# Designing a nanobody against bacterial phosphoribosyl-AMP cyclohydrolase

The target is bacterial phosphoribosyl-AMP cyclohydrolase: MDEAVLQGVKFGADGLVCAVAQDWQSGRVLMVAWMNAEALAQTAATGYAHYYSRSRQKQWMKGESSGHTQKVHELRLDCDGDAVVMRIEQNGGIACHTGRESCFYKVWRDGVWQTADAVIKDEAEIYGGADRR

The starting nanobody, numbered sequentially along its chain, is: EVQLVESGGGLVKPGGSLRLSCAASGFTFSSYILAWFRQAPGKEREFVSAILTSGRAFYADSVKGRFTISRDNAKNSLYLQMNSLRAEDTAVYYCAARDPRSTNLQDFYWGQGTLVTVSS

The predicted pose of the binder on its target:
């Protein structure tokens, strides 16, 4: 019923599933992160993206501190059940802590990884000097 | 026609308590996810709490331990008990409902809101 969103999801040995956030209008991939079962259930229940941080061993709602929340319009599960894709509306248009629309701002070009996307809003404006997340 | 009507807002001193109510009609109340959101002046609407059809509840970190969501399916009513109120809890509080079968997770019905002011 409410936890039906977990059915068919194959969490890894670490209890996590890959979560891809793409812009709900453009289809651009904005970031890739991880969810445990609780984060996925809470995402489905609230309509706001929740992730699990391996380094902090803690669940978090994207943008709770900065206001740059991610409203989820659609969830999709891959055919093997081991990744979810979310069509998200990125409040403020900046998914990346670097101030860019997408965390995928480096392109393979001329034999090197090159920065290809502009900073839209710098970290100080995003976080106001507060903790980065 | 779906209707969600909030009540119970008002002025309260820091450390005080309020209980918000939401009367619902026009849908099968027991089959919907119910939630409280809030919006302070100049800020985006933010999630406060949700309660699933199973009765499982979720809370924003900022309200955990102070707020309790509950539902009474017999009365088609949603509640939010707010304790240990702080100035930052000042906002318009919205009742919301979503069919868990909906493919769009933003398909909430919304109430008109009730104002909570926490001030000395």
């Amino acid at each position: 019923m409410d936890e039906a969103v977990l059915q068919g999801v194959k969490f890894g040995a670490d209890g996590l599933v890959c979560a891809v956030a793409q812009d709900w209008q453009s289809g651009r991939v904005l970031m890739v992160a991880w969810m445990n079962a609780e984060a996925l259930a809470q995402t489905a229940a609230t309509g706001y993206a929740h992730y699990y941080s391996r380094s902090r061993q803690k669940q978090w709602m994207k943008g709770e501190s900065s206001g740059h929340t991610q409203k989820v319009h659609e969830l999709r599960l891959d055919c093997d059940g081991d990744a979810v894709v979310m069509r998200i509306e990125q409040n403020g248009g900046i998914a990346c802590h670097t101030g860019r629309e997408s965390c995928f701002y480096k392109v393979w070009r001329d034999g090197v990884w090159q920065t290809a996307d502009a900073v839209i809003k710098d970290e100080a404006e995003i976080y106001g000097g507060a903790d980065r997340r | 026609e779906v209707q969600l009507v909030e009540s119970g807002g008002g002025l309260v001193k820091p450390g005080g308590s309020l209980r918000l109510s939401c009367a619902a009609s026009g849908f099968t109340f027991s089959s919907y996810i119910l939630a409280w959101f809030r919006q302070a002046p100049g800020k985006e609407r933010e999630f406060v709490s949700a309660i699933l059809t199973s009765g499982r509840a979720f809370y924003a970190d900022s309200v955990k331990g102070r707020f309790t969501i509950s539902r009474d399916n017999a009365k088609n009513s949603l509640y939010l008990q707010m304790n240990s109120l702080r100035a930052e809890d000042t906002a318009v509080y919205y009742c919301a409902a979503r069919d868990p079968r909906s493919t769009n997770l933003q398909d909430f019905y919304w109430g008109q809101g009730t104002l909570v002011t926490v001030s000395s």

All structures and effects of sequence changes described here are computed predictions, not measurements.

## 1. Ser54→Gly

If Ser54→Gly is the only difference from the starting nanobody, does predicted binding remain the same?

Yes, it stays about the same. This CDR2 residue hydrogen-bonds to target Asp2 through its backbone, and glycine keeps that bond, so the serine side chain seems dispensable. The starting nanobody remains the working design.

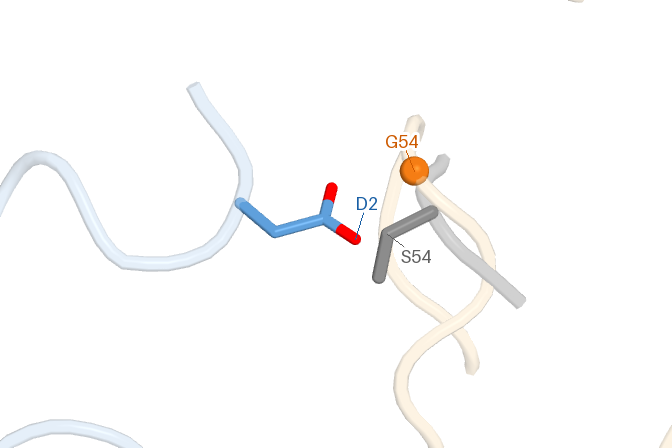
Ser54→Gly beside target Asp2, with the old side chain in gray, the new residue in orange and the target in blue. Only one of the repeated predictions is pictured each time, with dashes for its possible hydrogen bonds; the text follows the consensus of the predictions, so the two can differ.

## 2. Phe108→Thr

Is the Phe108→Thr variant predicted to be a stronger binder?

No, it is predicted to be far weaker and is dropped. Phe108 in CDR3 rests against target Thr46, and threonine may be too short to fill its place. The variant has no reliably modelled pose, so that explanation is tentative.

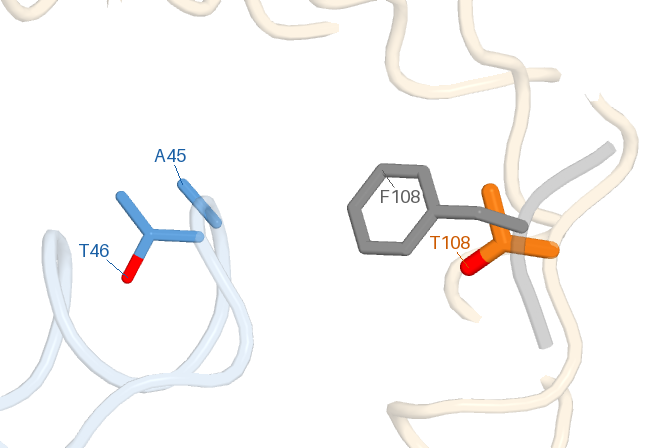
Phe108→Thr with target Ala45 and Thr46.

## 3. Tyr59→Trp and Leu105→Glu

Do Tyr59→Trp and Leu105→Glu together reduce predicted binding?

Yes, sharply, and neither is kept. Tyr59 in CDR2 only grazes target Gln42. Leu105 in CDR3 nestles among target Ala44, Gly47, Val72 and Leu75, while its backbone hydrogen-bonds to that of target His73.

Putting a charged glutamate into this nonpolar patch is plausibly costly. However, the variant cannot be placed with confidence, and the two effects are not separated.

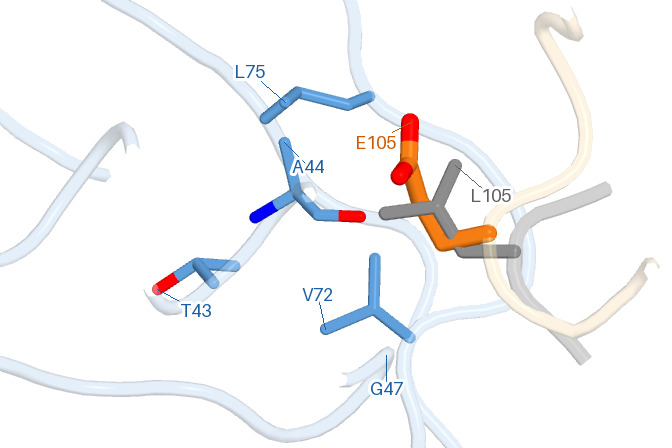
Leu105→Glu with target Thr43, Ala44, Gly47, Val72 and Leu75.

## 4. Thr103→Val

Which is expected to bind more strongly, the Thr103→Val variant or the working design?

Neither; they look equivalent, and the working design stands. Thr103 in CDR3 lightly brushes target His73 and Glu74, while the similarly shaped valine settles against Glu74. Binder Phe47 and Asp61 gain packing with target Tyr48 and Glu64, respectively, but binder Phe108 loses its packing with target Thr46. These shifts may be minor, or may cancel.

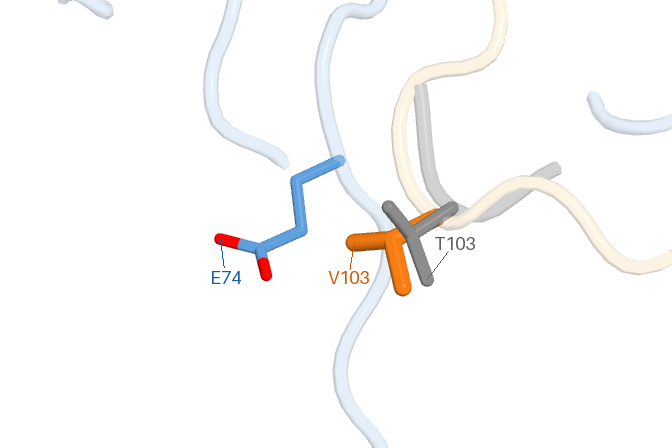
Thr103→Val beside target Glu74.

## 5. Arg98→Val

Does the Arg98→Val variant outperform the working design in predicted binding?

No, it underperforms by a wide margin, so arginine stays. Arg98 in CDR3 hydrogen-bonds to the backbone of Ala44 and Ala45, near the end of a target helix. Valine's side chain has neither the reach nor the hydrogen-bond donors for this, which probably explains the loss, although the variant's pose is uncertain.

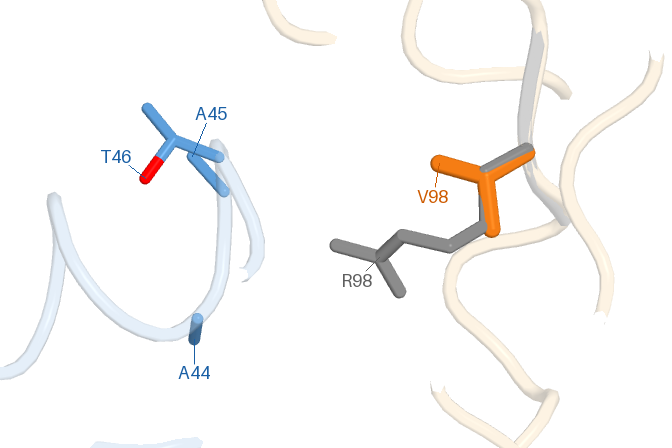
Arg98→Val, laid onto the earlier design's pose, with target Ala44, Ala45 and Thr46.

## 6. Ala50→Val and Thr53→Ser

If Ala50→Val and Thr53→Ser are the only changes, does predicted binding remain the same?

No, it increases, and both CDR2 replacements enter the working design. Ala50 has no consistent contact, whereas the larger valine reaches target Ala45. Ser53 gives up the hydrogen bonds and packing that threonine has with target Asp2. Elsewhere, binder Arg56 gains contact with that aspartate, and binder Leu105 loses contact with target Leu75.

The new nonpolar contact may outweigh the losses, but neither replacement is tested alone.

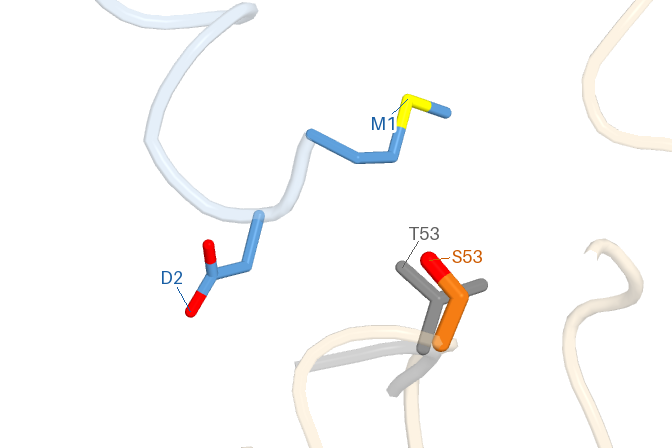
Thr53→Ser with target Met1 and Asp2.

## 7. Ile33→Trp

Is the Ile33→Trp variant expected to be a stronger binder?

Yes, it is predicted to be stronger and becomes the working design. Ile33 in CDR1 hardly reaches target Met1 and Ala45. Tryptophan lies against target Asp2 and Ala45 and hydrogen-bonds to Asp2, so a broad ring bearing a donor seems to suit this partly polar surface.

Binder Ser53 and Ser54 also gain hydrogen bonds to target Asp2, and binder Pro100 meets target Met1.

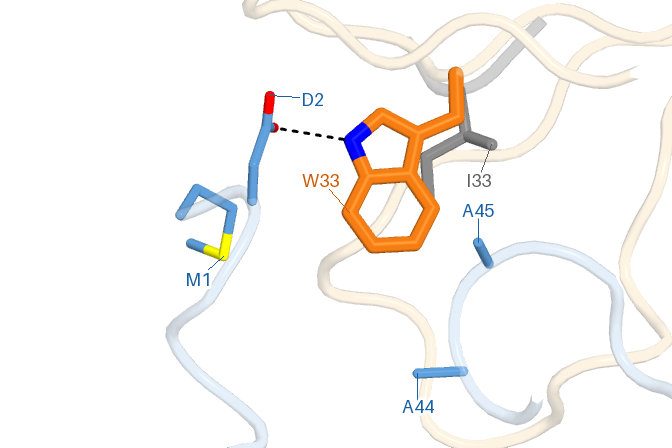
Ile33→Trp with target Met1, Asp2, Ala44 and Ala45.

## 8. Arg56→Tyr and Leu105→Ile

Do Arg56→Tyr and Leu105→Ile reduce modelled binding?

Yes, greatly, and the pair is discarded. Arg56 in CDR2 forms salt bridges with target Glu3 and Glu38, whereas neutral tyrosine leans on target Met1. Binder Trp33 and Leu52 lose their contacts with target Asp2, though new ones form with target Ala44 and Glu3.

In CDR3, Ile105 still touches target Val72 and Leu75 but loses Ala44, Gly47 and the backbone bond to His73. This variant alone cannot apportion the loss between the two sites.

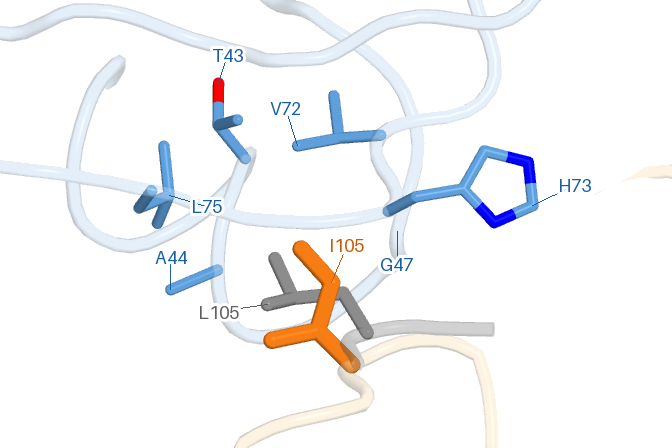
Leu105→Ile with target Ala44, Gly47, Val72, His73 and Leu75.

## 9. Arg56→Tyr

Which is predicted to bind more strongly, the variant with Arg56→Tyr alone or the working design?

The working design is, and it is retained. Tyr56 again trades the salt bridges for contact with target Met1, with the same losses at target Asp2. A positive charge appears useful beside these acidic residues.

The decline is smaller than with both replacements, suggesting that Leu105→Ile carries its own cost. Isoleucine branches closer to the backbone than leucine and may fit the patch less well.

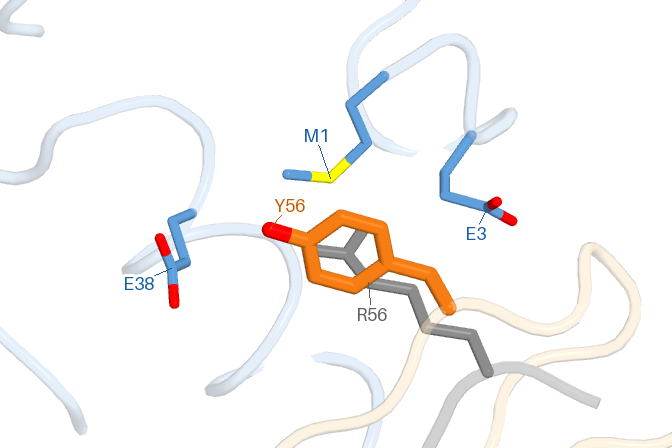
Arg56→Tyr with target Met1, Glu3 and Glu38.

## 10. Trp33→Ile and Gln106→Phe

Does a variant with Trp33→Ile and Gln106→Phe outperform the working design in computed binding?

No, it underperforms and is set aside. Ile33 only skims target Ala45, and the hydrogen bonds from binder positions 33, 53 and 54 to target Asp2 disappear.

Gln106 in CDR3 hydrogen-bonds to the backbone of target Gly47 and Val72. Phenylalanine instead lies against target Gly47, Tyr48 and Lys71, with a backbone-to-backbone bond to Val72. Undoing the earlier tryptophan gain could explain the decline, so the effect of Phe106 itself remains open.

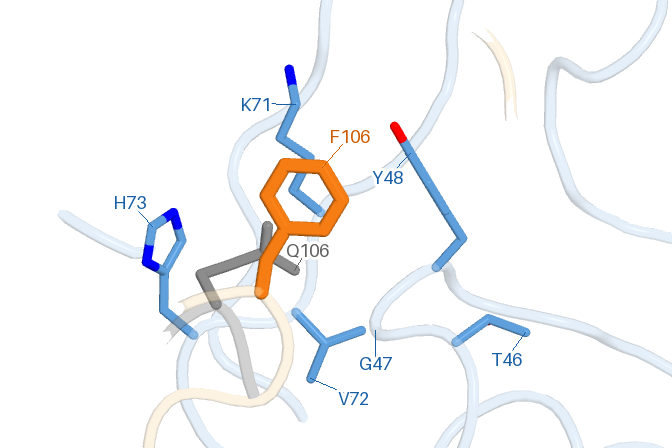
Gln106→Phe with target Gly47, Tyr48, Lys71, Val72 and His73.

## 11. Val50→Phe and Arg101→Tyr

If Val50→Phe and Arg101→Tyr are the only differences, does predicted binding remain the same?

No, it falls steeply, and neither is carried forward. Val50 in CDR2 touches target Ala45, and Arg101 in CDR3 touches target Met1. Phenylalanine might overcrowd a space that accommodates valine, or the arginine might be missed near the target's acidic N-terminal residues. With two changes and no dependable pose, the cause is unresolved.

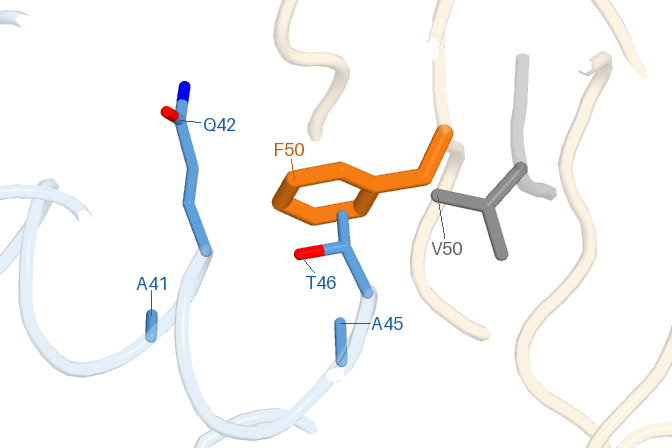
Val50→Phe with target Ala41, Gln42, Ala45 and Thr46.

## 12. Trp33→Asn and Phe58→Thr

Is the variant with Trp33→Asn and Phe58→Thr predicted to bind more strongly?

No, it is modelled as far weaker and is dropped. Asn33 makes no lasting contact, and binder Ser53 and Ser54 lose bonds to target Asp2. Phe58 in CDR2 covers target Gln42 and Ala45, whereas threonine touches target Thr46 instead. Removing both aromatic rings probably leaves the target helix poorly covered, though their individual shares are unknown.

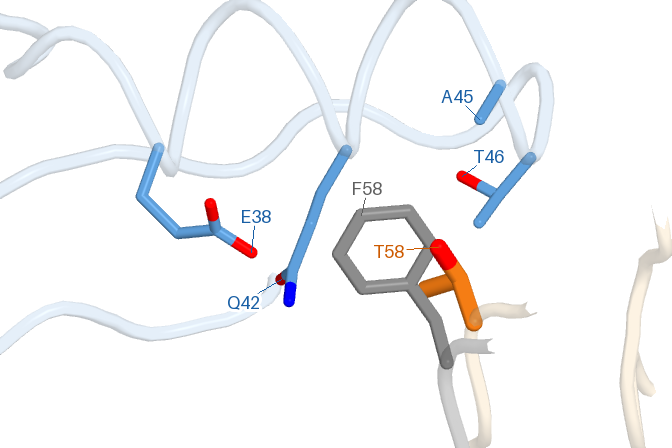
Phe58→Thr with target Glu38, Gln42, Ala45 and Thr46.

## 13. Gln106→Asn

Does Gln106→Asn reduce predicted binding?

Yes, by a large amount, so glutamine stays. Asparagine keeps the hydrogen bonds to the backbone of target Gly47 and Val72 and the contact with Lys71, but no longer rests on His73. Binder Leu105 also loses its backbone bond to target His73, and binder Arg98 its bond to target Ala45.

With one methylene fewer, the side chain may reach its partners only by pulling CDR3 out of position.

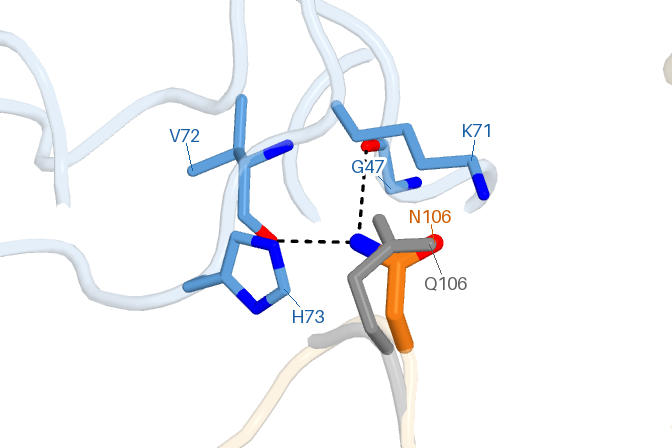
Gln106→Asn with target Gly47, Lys71, Val72 and His73.

## 14. Ser53→Thr and Ser54→Gly

Which is expected to bind more strongly, the variant with Ser53→Thr and Ser54→Gly or the working design?

The variant is predicted to be stronger and becomes the working design. Thr53 keeps serine's hydrogen bond to target Asp2 and adds one through its backbone. Gly54 retains only its backbone bond to Asp2, and binder Trp33 gains contact with target Ala44.

The pair may help CDR2 curl around the aspartate. Ser54→Gly alone makes little difference in the starting nanobody, but the surroundings have changed, so neither replacement can take sole credit.

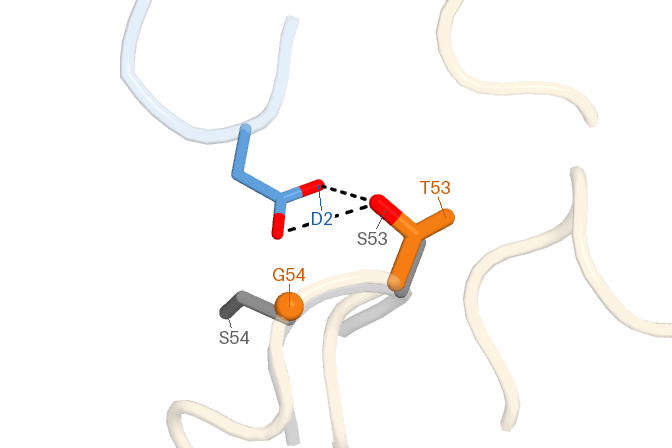
Ser53→Thr and Ser54→Gly beside target Asp2.

## 15. Phe108→Arg

Does the Phe108→Arg variant outperform the working design in predicted binding?

Yes, it does, and the replacement is kept. Phe108 now makes only glancing contact with target Thr46, whereas arginine hydrogen-bonds to that residue's backbone. Binder Thr103 also gains contact with target Glu74. Given threonine's poor showing at position 108, the site seems to reward reach, especially with a donor at the tip.

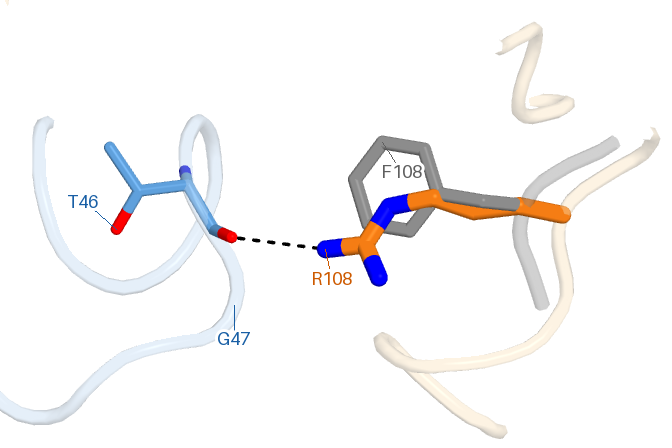
Phe108→Arg with target Thr46 and Gly47.

## What this target wants from a binder

The best design carries Ile33→Trp, Ala50→Val, Ser54→Gly and Phe108→Arg. Its interface is confidently modelled, and its predicted binding is far better than that of the starting nanobody.

Its sequence is: EVQLVESGGGLVKPGGSLRLSCAASGFTFSSYWLAWFRQAPGKEREFVSVILTGGRAFYADSVKGRFTISRDNAKNSLYLQMNSLRAEDTAVYYCAARDPRSTNLQDRYWGQGTLVTVSS

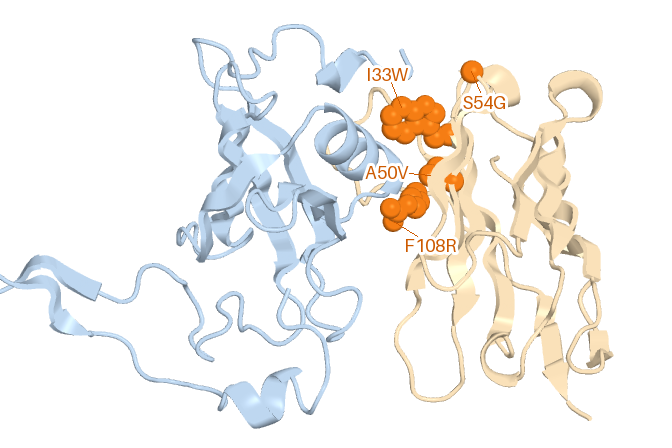
The final complex, with the target in pale blue, the binder in pale orange and side chains that differ from the start as orange spheres.

Around target Asp2, the predictions favor hydrogen-bond donors, supplied by binder Trp33, Thr53 and the backbone of Gly54. Along the target helix, they favor nonpolar cover for Ala45 from binder Trp33, Val50 and Phe58, with a positive Arg56 facing target Glu38. Long donors, binder Arg98 and Arg108, reach the backbone at the helix's end, while framework Phe37 and Phe47 rest on target Tyr48.

Along the target strand from Lys71 to Leu75, the predictions favor leucine's shape at binder position 105 and glutamine over asparagine at 106.

They argue against neutralizing binder position 56 or shortening the side chains at 33, 98, 106 or 108. Isoleucine at 105 also appears costly. Glutamate at 105, phenylalanine at 50 and threonine at 58 deserve caution, though each is seen only alongside another replacement.